Tuning a nanobody against a UFD1 domain

The starting design is a nanobody (VHH) that rests its three CDR loops and part of its framework against a helical stretch and neighbouring loops of the target, a fabid protein containing N-terminal subdomain 1 of the ubiquitin fusion degradation protein UFD1. All structures and outcomes here are computed predictions, untested by experiment.

Target sequence: MLQYFDGYGYHGTSFEQTYRCYPASFIEKPQLESGDKIIMPPSALDRLASLHIDYPMLFELRNDAAERVSHCGVLEFIAEEGMIYMPYWMMENMLLQEGDITSQIQKLS

Starting design: EVQLVESGGGVVQPGGSLRLSCVASRITISDKFMAWYRQTPGNQRDWLATIISPDVMYYADSVKGRFTVSRDNAKNTVYLQMNSLRPEDTALYYCRDLTDDYWGQGTLVTVSS

Folding the sequences together gives this model.
């Protein structure tokens, strides 16, 4: 049913997935450290496309246990399924340790 | 019926180049996420590249720097330019409309010495 919600007034803010979070050092992509973007799995593209999410894609990251929220873009879609890679500064600000789970929410800009 | 028709596959030597085309009919691709995948026997389809807009493209690490996805909206066509081809690039290549979940029939690329 979710694949047809864009005709029913639900899109752009309905993407929500949980991922295990790892720092940039786990995925030899040093440019990840110098920005505010994350690396997501290819399946995220499938979900974003089916939800008709417009570019630019801005995501809200949540760590509910620490009551922390941040926003990010996406650098690449090459992560293993169930995982995202983040700059270390972002993990520190979010009070996330490697392997912790977070939720992601697309926001329209 | 909606159709995506790939063409341009063939036999090429290692280090060579090919350009694949995917012509869409009965849909307009200009506002779609369009993607290329490939499949070898006994394996799942591997994602290679997606084009979202004229300036926004994403690539799998295995092809970054060698493959380029593009589209020509006037021709309703998506392209995959493949350079520096390797024997491991031998596969059936598929075009996919990610937005509406349509697949093409595939075009075979063989890289052999």
């Amino acid at each position: 049913m979710l694949q047809y919600f864009d005709g029913y007034g639900y899109h752009g803010t309905s993407f929500e997935q949980t991922y295990r979070c790892y720092p940039a050092s786990f995925i030899e992509k040093p440019q990840l450290e110098s920005g505010d973007k994350i690396i997501m799995p290819p399946s995220a593209l499938d979900r974003l496309a089916s939800l008709h999410i417009d570019y630019p894609m801005l995501f809200e990251l949540r760590n509910d246990a620490a009551e922390r929220v941040s926003h990010c873009g996406v650098l690449e879609f090459i992560a293993e399924e169930g995982m995202i890679y983040m700059p270390y500064w972002m993990m520190e600000n979010m009070l996330l340790q490697e392997g912790d789970i977070t939720s992601q929410i697309q926001k329209l800009s | 019926e909606v159709q995506l028709v790939e063409s341009g596959g063939g036999v090429v030597q290692p280090g060579g180049s090919l350009r694949l085309s995917c012509v869409a009919s009965r849909i307009t691709i200009s506002d779609k996420f369009m993607a290329w995948y490939r499949q070898t026997p006994g394996n799942q389809r591997d994602w290679l590249a997606t084009i979202i807009s004229p300036d926004v493209m994403y690539y799998a690490d295995s092809v970054k720097g060698r493959f380029t996805v593009s589209r020509d909206n006037a021709k309703n066509t998506v392209y995959l330019q493949m350079n520096s081809l390797r024997p491991e690039d031998t596969a059936l290549y598929y075009c996919r409309d990610l937005t509406d979940d349509y697949w093409g029939q595939g075009t075979l690329v063989t890289v052999s010495s």

Residues are numbered sequentially along each chain, not by an antibody scheme. On the target's helix, Leu45 is surrounded by the binder's Phe33, Trp47, Thr50 and Leu98, while Asp46 forms a salt bridge with the binder's Arg96. In the target's loops, His52 meets the binder's Thr99, Tyr55 meets its Val56, and Met57 and Phe77 meet its Tyr58. The binder's Asp61 and Lys64 pair with the target's Lys29 and Glu76, respectively. Each variant is made from the running best, initially this design, and compared with it.

1. Problem: What does T50P do in the binder's CDR2? Solution: It is predicted to be severely damaging. Thr50 lies against the target's Leu45, and with proline no reliable binding pose emerges. Proline lacks a backbone NH and restricts the chain, so it may distort this part of the binding surface.

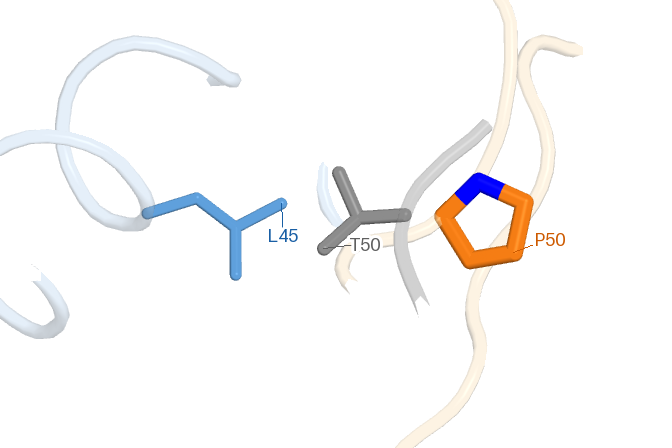
T50P laid onto the earlier design's pose, with the old side chain gray, the new one orange and the target's Leu45 blue. The close-ups each come from a single predicted structure, whose polar contacts are dashed; the text follows the consensus of the predictions, so the two can differ.

2. Problem: How does T99L, in CDR3, fare? Solution: The prediction is that it is very damaging. Thr99 touches the target's His52, whereas the leucine variant cannot be placed with confidence. Leucine's forked, nonpolar end may fit poorly here, though no contacts are available to confirm that.

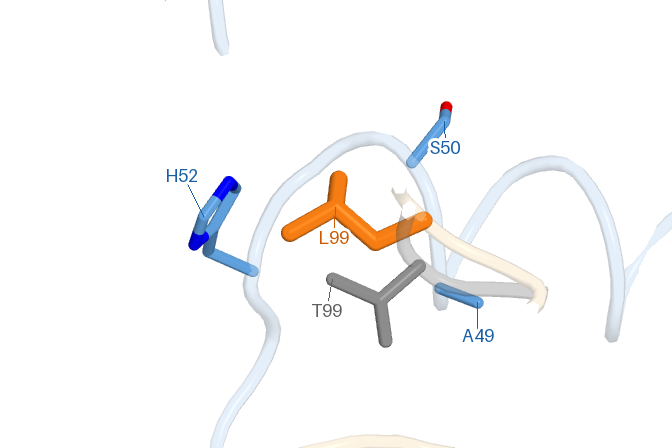
T99L beside the target's Ala49, Ser50 and His52.

3. Problem: What follows from Y58Q in CDR2? Solution: This edit is predicted to be highly damaging. Tyr58 rests on the target's Met57 and Phe77, and glutamine leaves the pose uncertain. A flexible amide is probably a poor substitute for a broad ring against these nonpolar side chains.

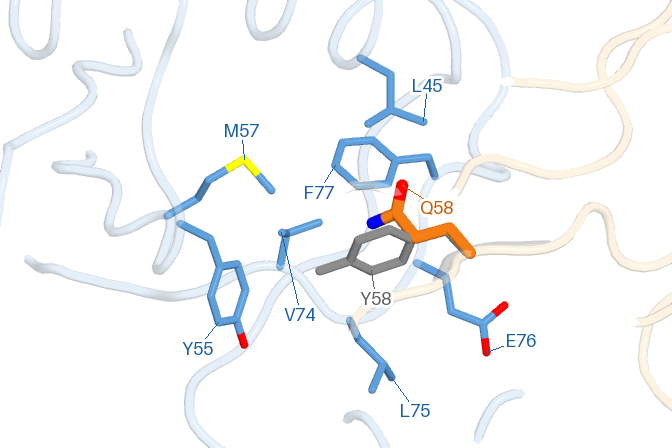
Y58Q laid onto the earlier pose, near the target's Met57, Glu76 and Phe77.

4. Problem: What is the effect of F33W in CDR1? Solution: It is predicted to be advantageous. Phe33 covers Leu45, Leu48 and Ala49 on the target's helix. Tryptophan keeps all three and also reaches Met57 in a target loop, so its larger ring plausibly buries more of one continuous hydrophobic patch. This variant becomes the running best.

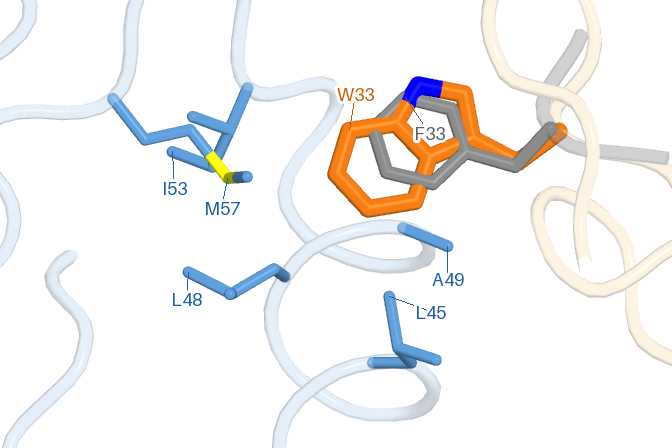
F33W among the target's Leu45, Leu48, Ala49, Ile53 and Met57.

5. Problem: With Trp33 in place, how does the binder respond to Y58M? Solution: Methionine is predicted to be severely damaging. Tyrosine's contacts with the target's Met57 and Phe77 give way to a complex too uncertain to interpret. Since methionine is itself nonpolar, hydrophobicity alone seems insufficient at this position.

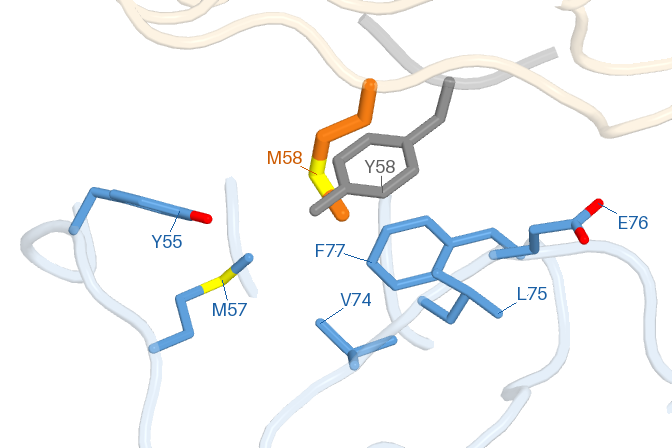
Y58M with the target's Tyr55, Met57 and Phe77 nearby.

6. Problem: What happens when T99K puts a positive charge in CDR3? Solution: The edit is predicted to be tolerated. In the running best, Thr99 only grazes the target's Ala49, Ser50 and His52. Lysine settles against Ala49 and His52 and forms a salt bridge with the target's Asp54, but the binder's Leu98 loses the target's Leu45. Gains and losses may cancel, and Thr99 stays.

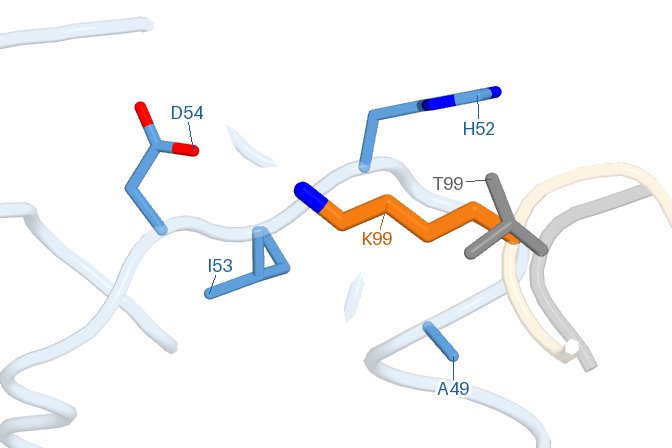
T99K beside the target's Ala49, His52, Ile53 and Asp54.

7. Problem: How does L98F, also in CDR3, turn out? Solution: It is predicted to be strongly damaging. Leu98 contacts the target's Leu45 and Ala49, and phenylalanine adds Asp46, while the binder's Thr99 regains the target's His52. However, the binder's Tyr37 loses a hydrogen bond to Asp46, and its Trp47 loses the target's Phe77. The rigid ring seems to find room at the framework's expense.

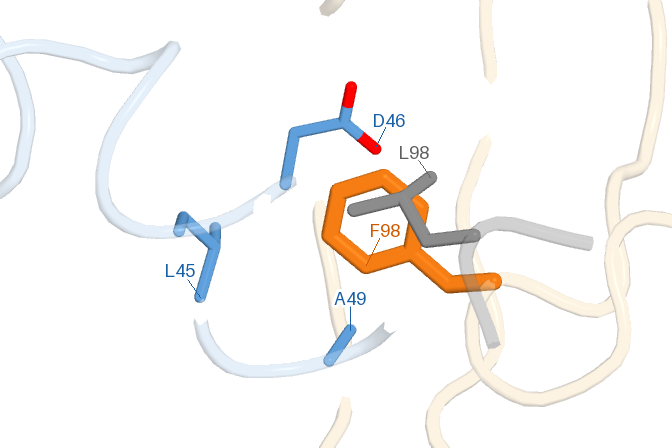
L98F against the target's Leu45, Asp46 and Ala49.

8. Problem: What does W33I do to the running best? Solution: The predicted effect is very damaging. Trp33 spans the target's Leu45, Leu48, Ala49 and Met57, whereas isoleucine yields no dependable pose. It is hydrophobic too, but probably too short to cover a patch running from helix to loop.

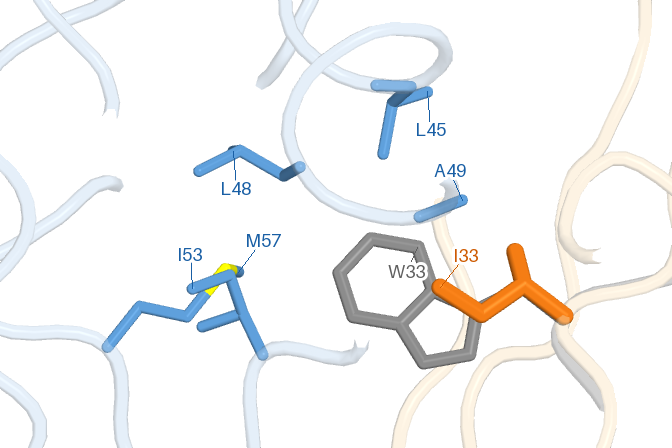
W33I laid onto the earlier pose, facing the target's Leu45, Leu48, Ala49 and Met57.

9. Problem: What comes of L98G in CDR3? Solution: Glycine is predicted to be tolerated. Leucine's packing against the target's Leu45 and Ala49 shrinks to a light touch on Ala49 and Ser50, and the binder's Tyr37 loses its hydrogen bond to the target's Asp46. Meanwhile, the binder's Ile52 and Thr99 gain the target's Tyr55 and His52, respectively, which may compensate. Losing that hydrogen bond is thus unlikely to explain L98F alone. Leu98 stays.

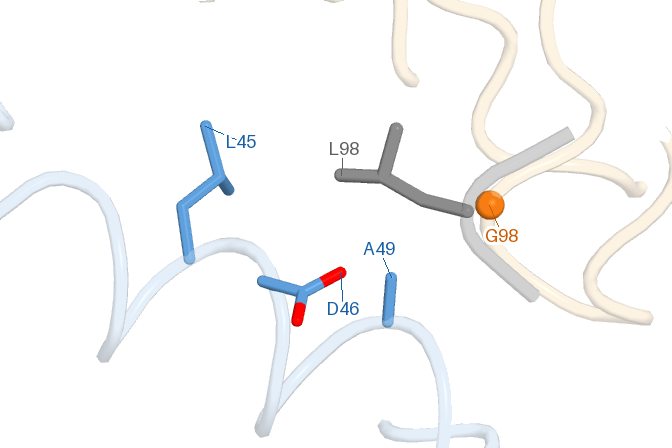
L98G opposite the target's Leu45, Asp46 and Ala49.

10. Problem: How does the CDR2 edit Y58R compare with the running best? Solution: Arginine is predicted to be highly damaging. Where tyrosine sits on the target's Met57 and Phe77, this variant finds no trustworthy arrangement. A long, charged side chain is likely costly to bury against that nonpolar pair.

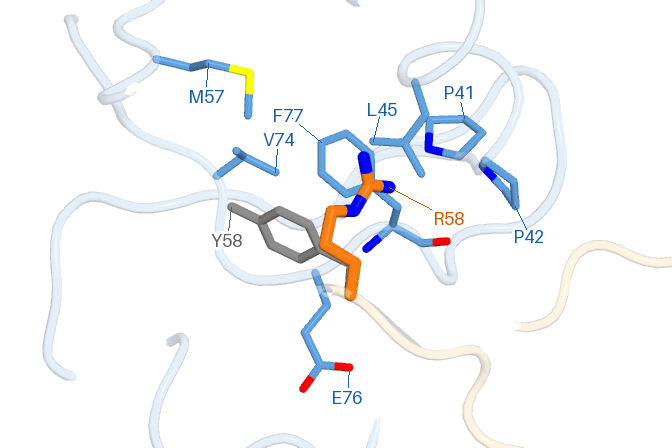
Y58R laid onto the earlier pose, near the target's Pro42, Leu45, Met57 and Phe77.

11. Problem: One position along, what does Y59F change? Solution: Very little, as it is predicted to be tolerated. Tyr59 merely brushes the target's Glu76 and Ile78, and phenylalanine brushes only Ile78. The binder's Leu98 also trades the target's Ala49 for Asp46. The hydroxyl appears dispensable, but the edit is not carried forward.

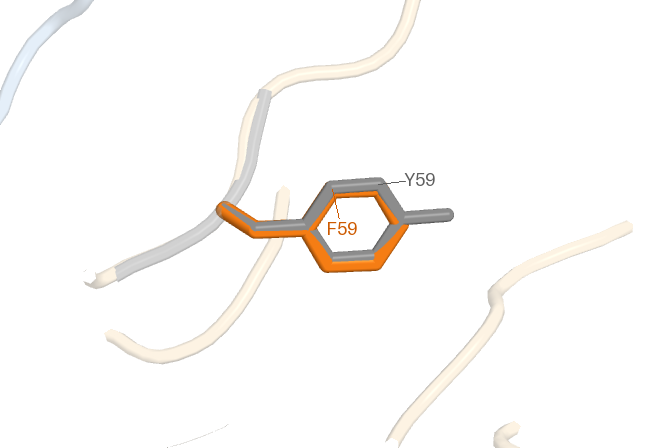
Y59F, with no target residue close enough to be drawn.

12. Problem: What results from L98E in CDR3? Solution: A severely damaging effect is predicted. Leu98 lies on the target's Leu45 and Ala49, and with glutamate the binder can no longer be placed reliably. The likely trouble is a negative charge facing a nonpolar surface, right beside the target's acidic Asp46.

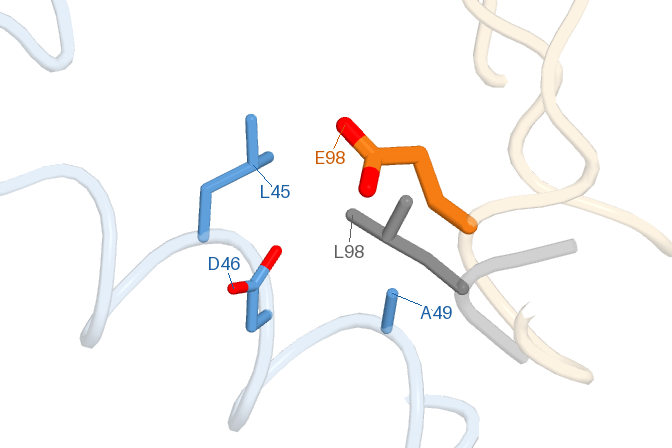
L98E near the target's Leu45, Asp46 and Ala49.

13. Problem: How does the binder fare with T99M? Solution: Methionine is predicted to be advantageous. Threonine only skims the target's Ala49, Ser50 and His52, whereas Met99 presses against Ala49 and His52 and makes a backbone hydrogen bond to His52. A long, unbranched, uncharged side chain may follow this surface in a way that leucine cannot. Met99 joins Trp33 in the running best.

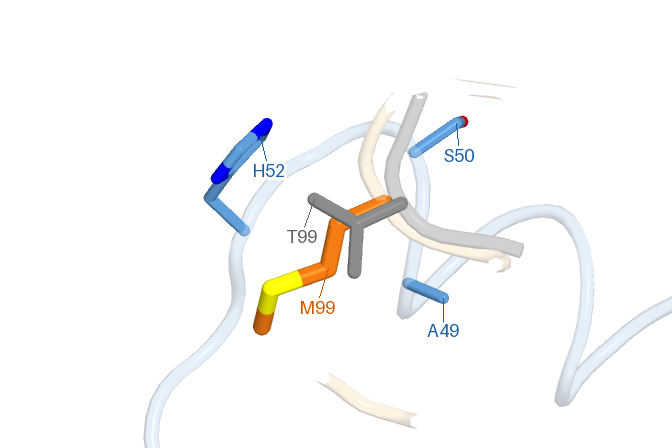
T99M alongside the target's Ala49, Ser50 and His52.

14. Problem: Next to the binder's Met99, what does L98M do? Solution: The prediction is an advantageous change. In the running best, Leu98 rests only on the target's Ala49, while methionine reaches Leu45 and Asp46 as well. Phenylalanine touches the same three residues, so the benefit probably lies in how easily a flexible chain fits among them. This variant is the new running best.

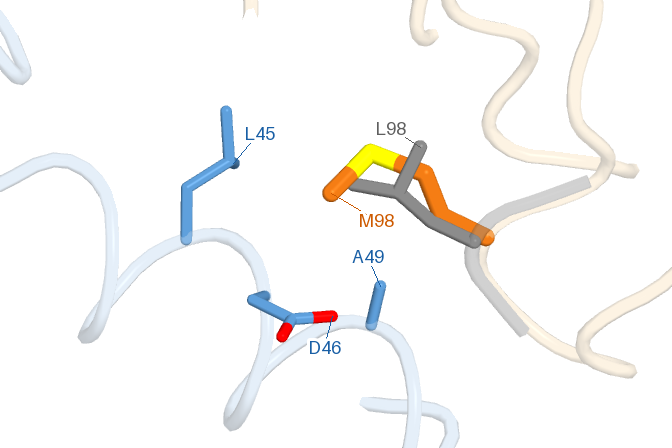
L98M against the target's Leu45, Asp46 and Ala49.

15. Problem: Back in CDR2, what is the effect of Y58N? Solution: It is predicted to be damaging. Tyr58 now contacts the target's Met57, Glu76 and Phe77, of which asparagine retains only Phe77. The binder's Trp33 also loses a contact it now has with the target's Ile53. The small amide presumably leaves much of this surface uncovered.

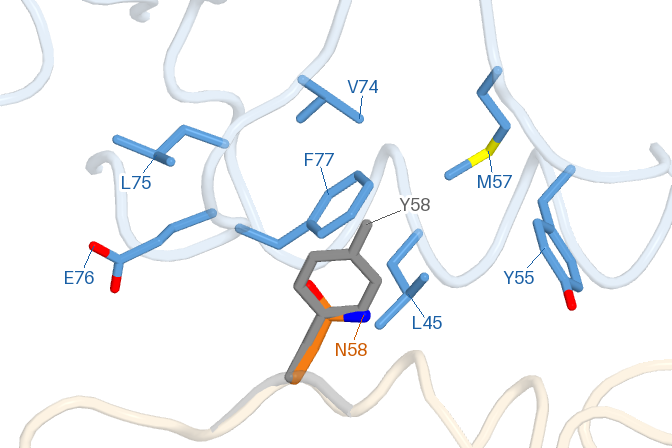
Y58N facing the target's Met57, Glu76 and Phe77.

16. Problem: Where does M98V leave the design? Solution: Valine is predicted to be very damaging. It keeps the target's Asp46 and Ala49 but misses Leu45. The binder's Trp33 also loses the target's Ile53, and its Met99 loses the backbone hydrogen bond to His52. A short side chain that branches near the backbone may both fall short and shift its neighbours.

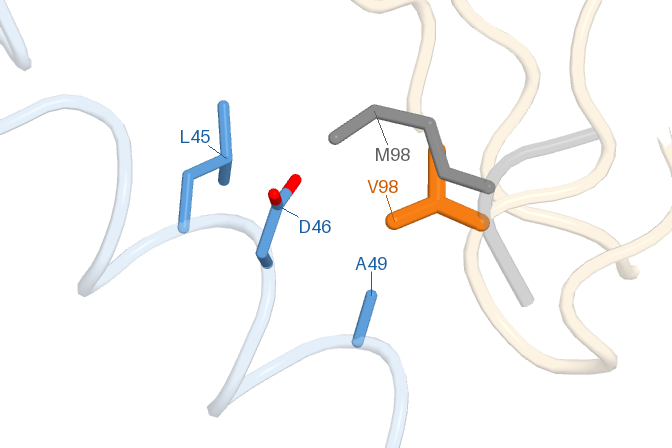
M98V beside the target's Leu45, Asp46 and Ala49.

17. Problem: What happens with Y58W in CDR2? Solution: Tryptophan is predicted to be tolerated. It keeps the target's Met57 and Phe77, gives up Glu76 and adds Leu45 and Tyr55. This supports the inference that the site prefers an aromatic ring, although the wider reach brings no clear gain. Tyr58 stays.

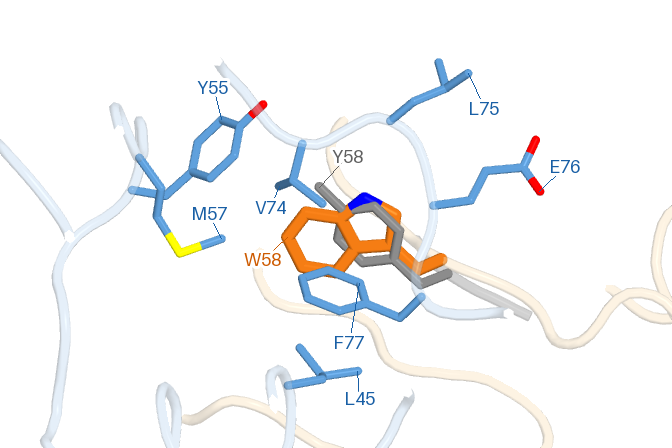
Y58W among the target's Leu45, Tyr55, Met57 and Phe77.

18. Problem: How does Y59D, which adds a negative charge to CDR2, turn out? Solution: It is predicted to be tolerated, leaving the running best unchanged. Tyrosine and aspartate alike make only glancing contact with the target's Ile78, though the binder's Trp33 loses the target's Ile53. Position 59 seems too peripheral for its chemistry to matter much.

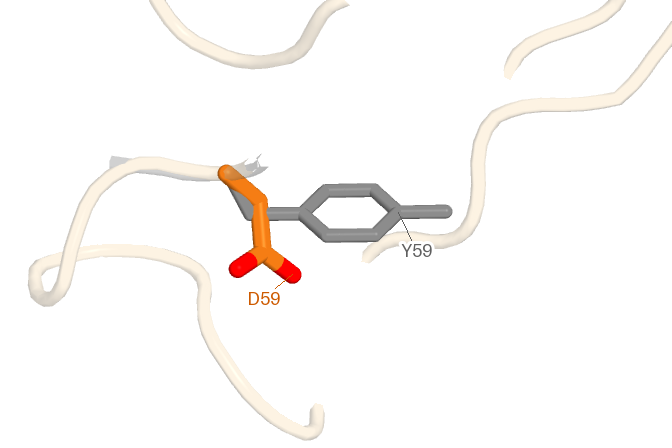
Y59D, with no target residue near enough to appear.

The overall best design carries F33W, T99M and L98M. Its interface is modelled with confidence and is predicted to be far better than that of the starting design.

Final design: EVQLVESGGGVVQPGGSLRLSCVASRITISDKWMAWYRQTPGNQRDWLATIISPDVMYYADSVKGRFTVSRDNAKNTVYLQMNSLRPEDTALYYCRDMMDDYWGQGTLVTVSS

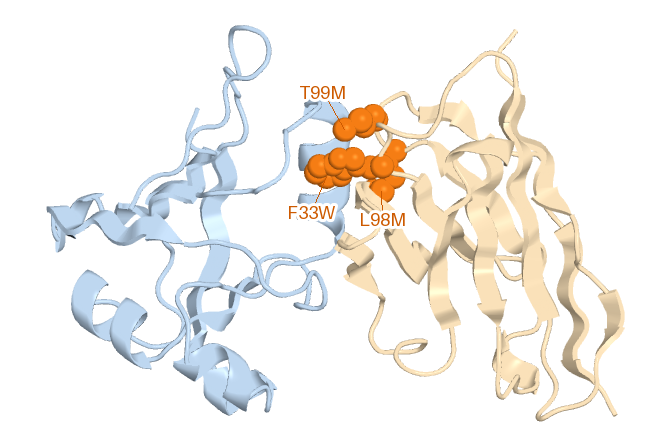
The whole final complex, with the target pale blue, the binder pale orange and the side chains that differ from the start as orange spheres.

Against this target, the predictions favor broad hydrophobic cover of the helix around Leu45 and Ala49, extending onto the adjacent loops. At binder position 33 they favor tryptophan, which links that helix to the target's Ile53 and Met57. At position 58 they favor an aromatic ring, tyrosine or tryptophan, over the target's Met57 and Phe77. At positions 98 and 99 they favor flexible methionines, which follow the target from Leu45 to His52.

The binder's Trp47, Thr50 and Val56 complete the modelled packing, and its Asp61, Lys64 and Arg96 supply salt bridges, though of these only Thr50 is probed by an edit. Position 59 accepts both phenylalanine and aspartate.

The predictions argue against proline at binder position 50, isoleucine at 33, non-aromatic side chains at 58, leucine at 99, and phenylalanine, valine or glutamate at 98. Above all, they favor side chains whose shape suits the surface, since added hydrophobicity or added contacts alone do not reliably help.